Engineer: The target is ETFB lysine methyltransferase from Obtectomera, possibly just one domain of it: MRGVFSRGPPYTHLCSTYILDNAAIIKNRSVLDVGCGCGAGAIAAAMSNARTVVANDIDPFAVMATNINAELNKTKVETSTEDYIGKSCDDFDVILIGDMFYDEEFASILFAWLNRLSADNKMILIGDPGRHGLTEGRRSQMTLLASYELPQETRDENNGFTHTTVWRLNKL

The starting minibinder is: NSFPIKNLSEEEVEQKLKELKEFKKELKEMEKEATSEKQKKLYSALLESAKDIEKFLEKYLIFIKEEKK

In silico complex, binder last:
Amino acid sequence: MRGVFSRGPPYTHLCSTYILDNAAIIKNRSVLDVGCGCGAGAIAAAMSNARTVVANDIDPFAVMATNINAELNKTKVETSTEDYIGKSCDDFDVILIGDMFYDEEFASILFAWLNRLSADNKMILIGDPGRHGLTEGRRSQMTLLASYELPQETRDENNGFTHTTVWRLNKL
Amino acid sequence: NSFPIKNLSEEEVEQKLKELKEFKKELKEMEKEATSEKQKKLYSALLESAKDIEKFLEKYLIFIKEEKK
Repeated sequence: MRGVFSRGPPYTHLCSTYILDNAAIIKNRSVLDVGCGCGAGAIAAAMSNARTVVANDIDPFAVMATNINAELNKTKVETSTEDYIGKSCDDFDVILIGDMFYDEEFASILFAWLNRLSADNKMILIGDPGRHGLTEGRRSQMTLLASYELPQETRDENNGFTHTTVWRLNKL
Repeated sequence: NSFPIKNLSEEEVEQKLKELKEFKKELKEMEKEATSEKQKKLYSALLESAKDIEKFLEKYLIFIKEEKK
């Protein structure tokens, strides 16, 4: 079971900085943040004028943290503990995926699902610090949008990761 | 009533506290490196929230330990 705040490197804010810097891709869109953690990505989307935002995590502690953070940021974010993996997500235009590629078996399931969503014209943004499950083969199906240097003081605690990256999944 | 962090075991509370301590370090650095007011606002609020949740969990841990006496 993963914690509700940080799951190692600063991956829970991976898409948040990019979204705040590129608000146009979010404005007036319906956004689902899967594996939302503390809510950084979802809140960044709300701050960027998304039409609707749902922050999703199966851990109710994460949903509690997200609700607190959304209130502090004066943003409208709905929360959900539903398992969205495998679903069509008809209510959403944009899917944010945090640091979820940490093992091959789960990464395979996740990537198959995201490809189906992309084929259904969903925009898929993925934040990843270089996890094992985001292989070269999978990266070749994505477009690198941004790379952010990790803070020097946290690198030893971050399993040696030096950068975090934001990707968009290519349409097939 | 049903606050999502109720019913955590002593071990689970200790684990959440460890995660919060690491998260606070990350947020401080992200706030320091922020390049826009929106970034500063987001990371500052997350840091404030993490500190408040940490204080709550520390008190809850004391409550759990006192109940065992």

Analyst: Every structure and binding effect here is predicted by computer, not measured.

Engineer: How is binding affected by three binder swaps: K to R at position 16, L to S at position 42 and Y to N at position 43?

Analyst: Negatively, by prediction. In the starting binder, K16 on helix 2 forms a salt bridge with target D59. On helix 3, L42 rests against target I43 and M47, and Y43 hydrogen-bonds to target S16 and T17. The variant finds no reliable placement. Shortening two large side chains may be responsible, but the swaps can't be separated.

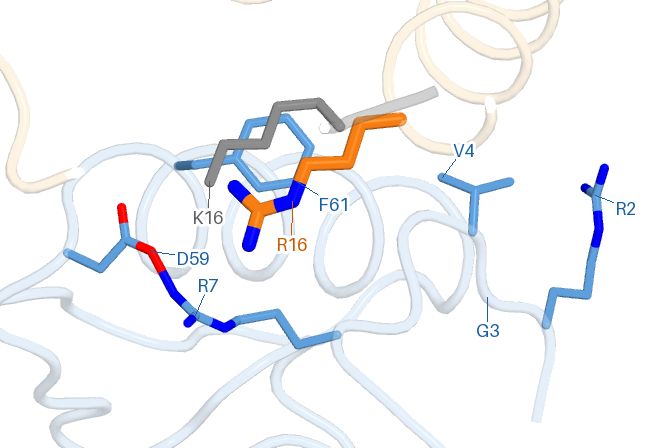
K to R at binder position 16 near target D59 and F61, with the old side chain gray, the new one orange and target residues blue. Throughout, dashed lines are the polar contacts of just the one model drawn; only those that persist from model to model count as bonds in the text.

Engineer: Does E to Q at position 26 leave binding unchanged?

Analyst: Yes, essentially, in the model. This helix 2 residue trades contact with target P10 for P9 and T154, so its charge seems dispensable. We keep the starting design.

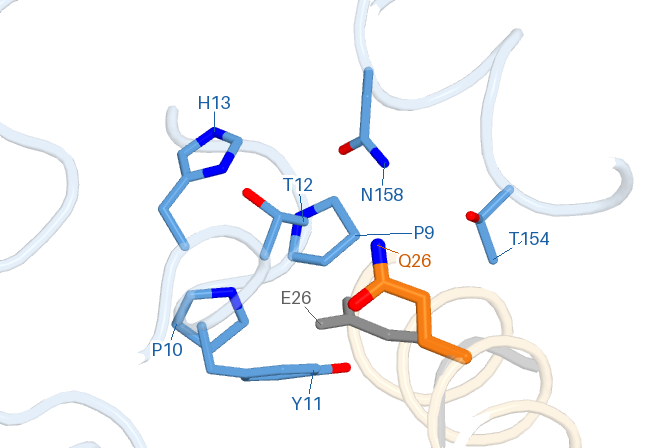
E to Q at position 26, with target P9, P10 and T154.

Engineer: Say whether K to F at position 25, with Y to F at position 43, raises binding.

Analyst: It doesn't; it lowers predicted binding. Binder K25, on helix 2, pairs with target E157. Phenylalanines can supply neither that salt bridge nor the tyrosine's hydrogen bonds, and the model can't settle on a bound arrangement. Either loss could matter.

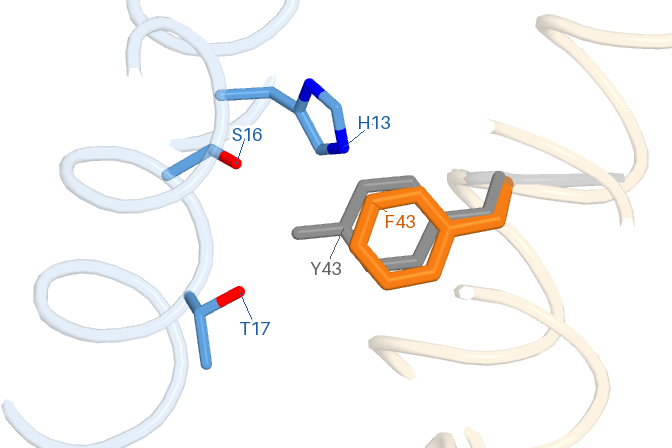
Y to F at position 43, with target H13, S16 and T17.

Engineer: Report the expected outcome of F to E at position 23 relative to the running best.

Analyst: Likely much improved, so it becomes the running best. On helix 2, the phenylalanine touches target F5 and C38, while the glutamate keeps only C38. Binder Y43 gains a hydrogen bond to the backbone of target T17, and binder K38 leaves target L20. Perhaps removing the ring lets the binder seat better, though the contacts don't fully explain so large a gain.

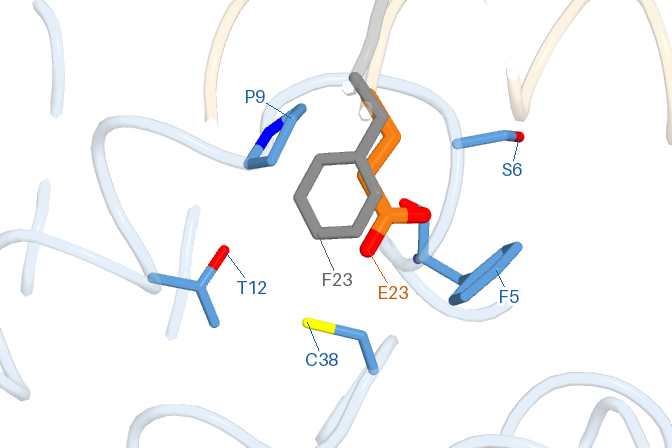
F to E at position 23, with target F5 and C38.

Engineer: Does Y to F at position 43, by itself, push affinity up or down?

Analyst: Down, by prediction, so we drop it. The tyrosine hydrogen-bonds to target S16 and T17, including the T17 backbone. Phenylalanine only grazes those residues and H13. Since the swap removes just the hydroxyl, that group probably anchors the ring against this polar patch.

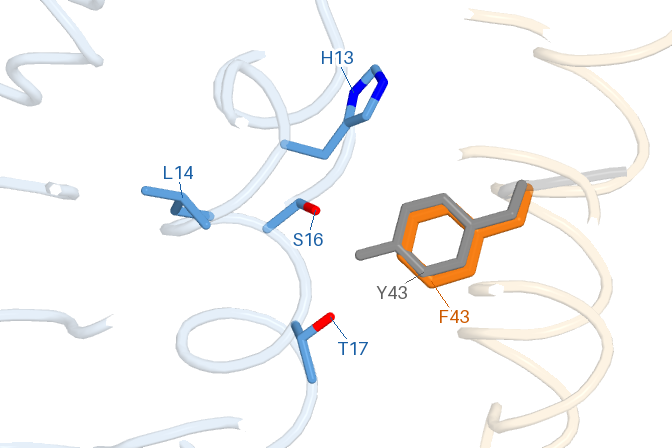
Y to F at position 43, with target H13, L14, S16 and T17.

Engineer: I'm curious whether E to R at position 19 leaves the target bound more firmly.

Analyst: Yes, more firmly in the model, and we carry it forward. The glutamate on helix 2 merely lies against target S6, whereas arginine hydrogen-bonds to its backbone. A long hydrogen-bond donor plausibly suits that loop, even though binder F3 loses touch with target I68.

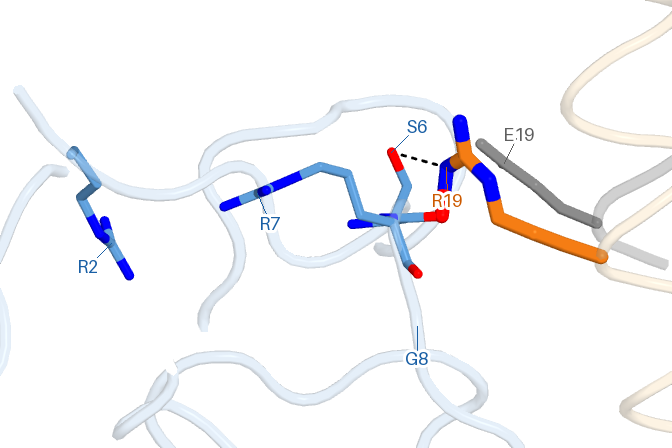
E to R at position 19, with target R2, S6, R7 and G8.

Engineer: How is binding affected by L to Q at position 27, E to K at position 29 and L to R at position 46?

Analyst: Very negatively, the prediction says. The binder sits differently, and none of the new residues holds a lasting contact. Previously, L27 on helix 2 had none either, but its neighbor E29 met target P151, and L46 on helix 3 nestled against target C38, A40 and N69. A bulky charge may fit that snug site badly, though it isn't isolated here.

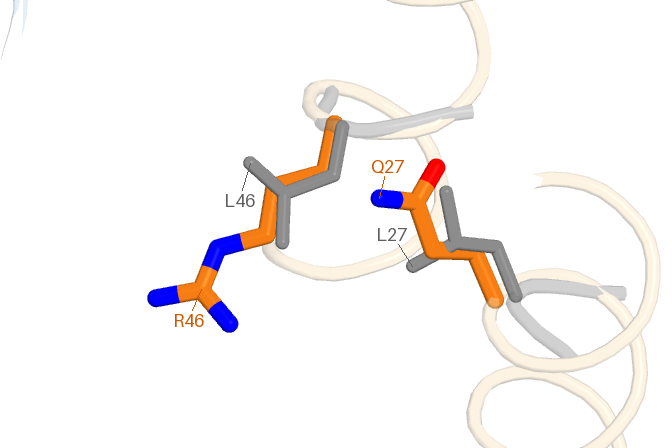
L to R at position 46 and L to Q at position 27, with the old binder overlaid on the variant's pose.

Engineer: Do F to Y at position 3 and A to N at position 45 leave binding unchanged?

Analyst: No, predicted binding goes up, and both stay. On helix 1, tyrosine keeps the contact with target M64 and adds I68. On helix 3, alanine only brushes the target, while asparagine reaches L72 and N73 and hydrogen-bonds to the latter, amide suiting amide. Binder E26 also gains target H13. Either swap could be behind the improvement.

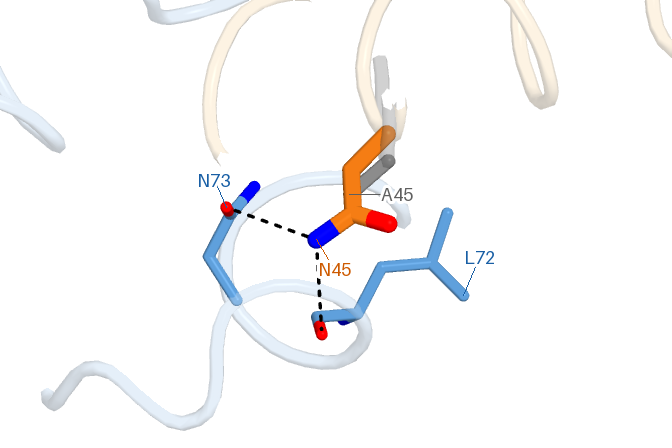
A to N at position 45, with target L72 and N73.

Engineer: Say whether S to H at position 2 raises binding.

Analyst: It doesn't; computed binding is flat. The serine on helix 1 has no consistent partner, and histidine only skims target M64, probably too little to matter. We keep serine.

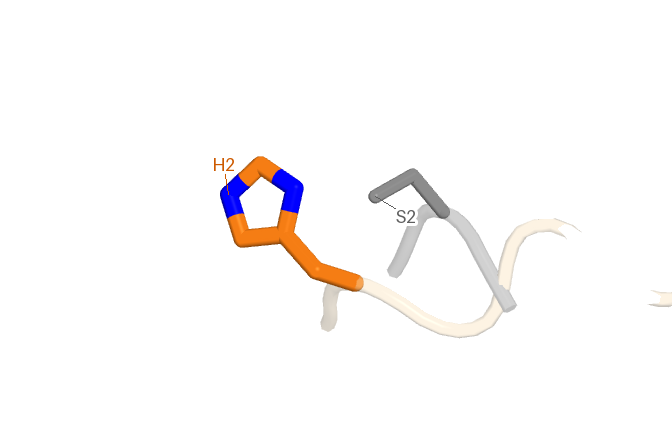
S to H at binder position 2.

Engineer: What's the expected outcome of S to L at position 49?

Analyst: Likely impaired relative to the running best. Serine on helix 3 hydrogen-bonds to target N69. Leucine gives that up to press against target A65, I68 and N69. Despite new contacts along helix 2, binder I53 loses target M64 and A65, and binder Y43 loses target H13. I infer that the extra bulk props helix 3 away.

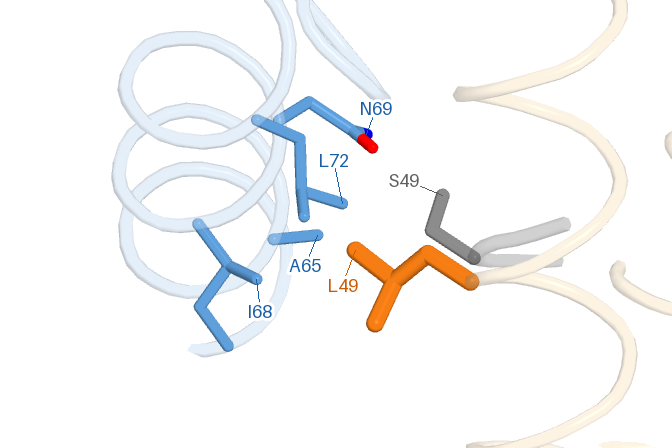
S to L at position 49, with target A65, I68, N69 and L72.

Engineer: Do E to F at position 26, L to S at position 42 and L to Q at position 46 push affinity up or down?

Analyst: Sharply down, by prediction, with no dependable docking. In the running best, E26 lies against target Y11 and H13, while the leucines cover target I43, M47, C38, A40 and N69. Making both leucines polar plausibly undermines that largely nonpolar fit, but F26 may contribute too.

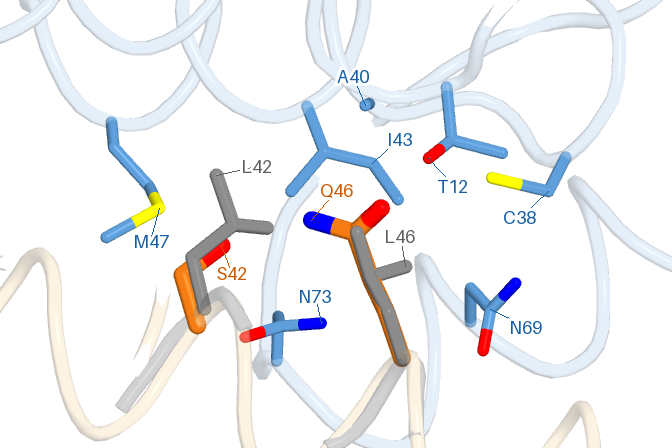
L to S at position 42 and L to Q at position 46, overlaid on the earlier design's pose, with target C38, A40, I43, M47 and N69.

Engineer: Does L to V at position 42 leave the target held more firmly?

Analyst: No, far less firmly in the model, so leucine stays. It spans target I43 and M47, whereas the shorter valine reaches only M47. Binder K38 picks up target L20, apparently without compensating. Being hydrophobic seems insufficient here: reach probably matters, and valine also favors helices less.

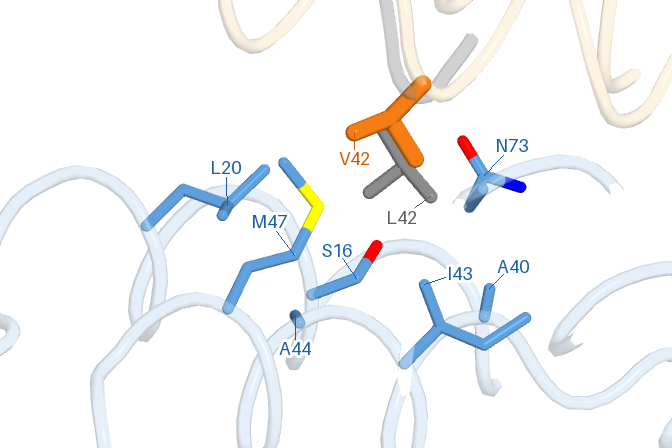
L to V at position 42, with target L20, I43 and M47.

Engineer: How is binding affected by E to Q at position 22?

Analyst: It isn't, really, by prediction. The glutamate on helix 2 has no stable partner. Glutamine touches target P9, and binder K25 settles against target E157, but neither seems to add much. The running best stands.

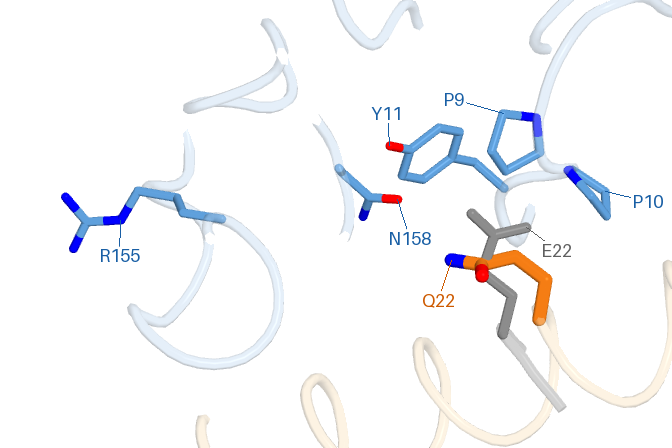
E to Q at position 22, with target P9, P10 and N158.

Engineer: Do P to A at position 4, E to Q at position 22 and S to G at position 49 together leave binding unchanged?

Analyst: No, modelled binding goes up, and we adopt all three. On helix 1, alanine adds target P60 to the proline's M64 contact. Q22 now hydrogen-bonds to target N158. Glycine gives up the hydrogen bond to target N69 and hardly meets the surface, perhaps letting helix 3 sit closer. Binder L42 gains target L20 and binder N1 gains M64, while binder Y3 loses M64 and I68. The glutamine did little alone, but no single swap can take the credit.

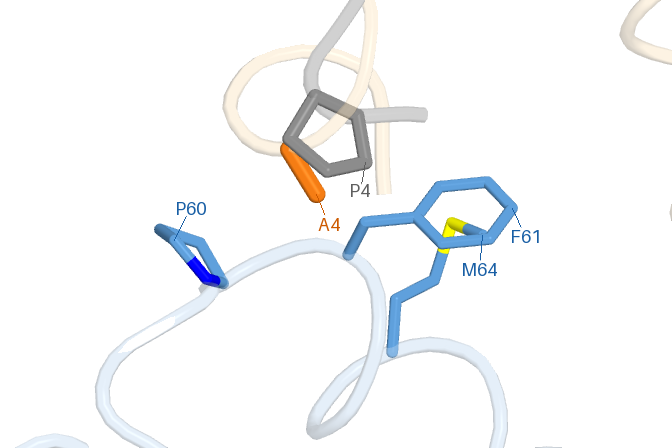
P to A at position 4, with target P60, F61 and M64.

Engineer: Say whether E to D at position 29, with D to F at position 52, raises binding.

Analyst: It doesn't; predicted binding is level. Aspartate still touches target P151 and remains near the like-charged E153. On helix 3, position 52 trades a glancing contact with target L72 for packing against I68, with no evident net benefit. Neither swap stays.

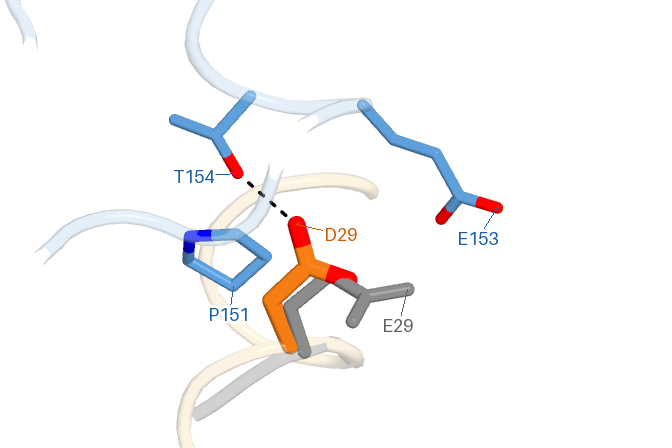
E to D at position 29, with target P151, E153 and T154.

Engineer: What's the expected outcome of E to D at position 29 with L to M at position 46?

Analyst: Likely comparable to the running best, which we keep. Aspartate adds a hydrogen bond to target T154 but still sits near E153. Methionine preserves the leucine's contacts with target A40 and N69 and adds C38, suggesting that a flexible nonpolar substitute fits.

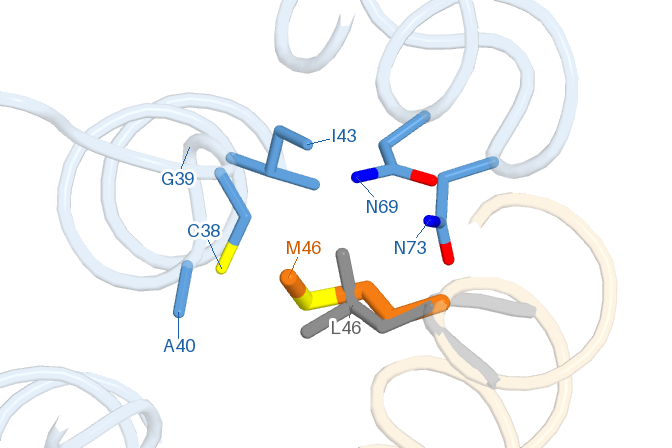
L to M at position 46, with target C38, A40, I43 and N69.

Engineer: Which design is best overall?

Analyst: The one carrying Y3, A4, R19, Q22, E23, N45 and G49. It is predicted to bind far better than the start, with a confidently modelled interface: NSYAIKNLSEEEVEQKLKRLKQEKKELKEMEKEATSEKQKKLYSNLLEGAKDIEKFLEKYLIFIKEEKK

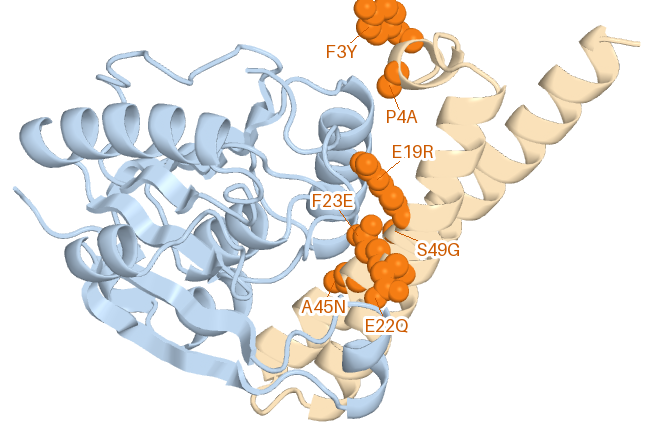
The whole final complex, with the target pale blue, the binder pale orange and side chains that differ from the start as orange spheres.

Engineer: What does this target want from a binder?

Analyst: The predictions favor a close-fitting helix 3, with leucine at binder position 42 against target L20, I43 and M47, and tyrosine at 43 bonding to target S16 and T17. They suggest leucine or methionine at 46 and a small residue at 49. Asparagine at 45 bonds to target N73, though its own benefit isn't isolated. Binder A4, I5, I53 and L57 cover the hydrophobic patch around target F61 and M64.

On helix 2, they favor glutamate over phenylalanine at 23 and arginine over glutamate at 19, although R19 ends up against target F5 without its earlier hydrogen bond. Binder K16 and K25 keep salt bridges to target D59 and E157.

They argue against shortening position 42, removing the hydroxyl at 43, adding bulk at 49 and, less certainly, making 46 polar or charged.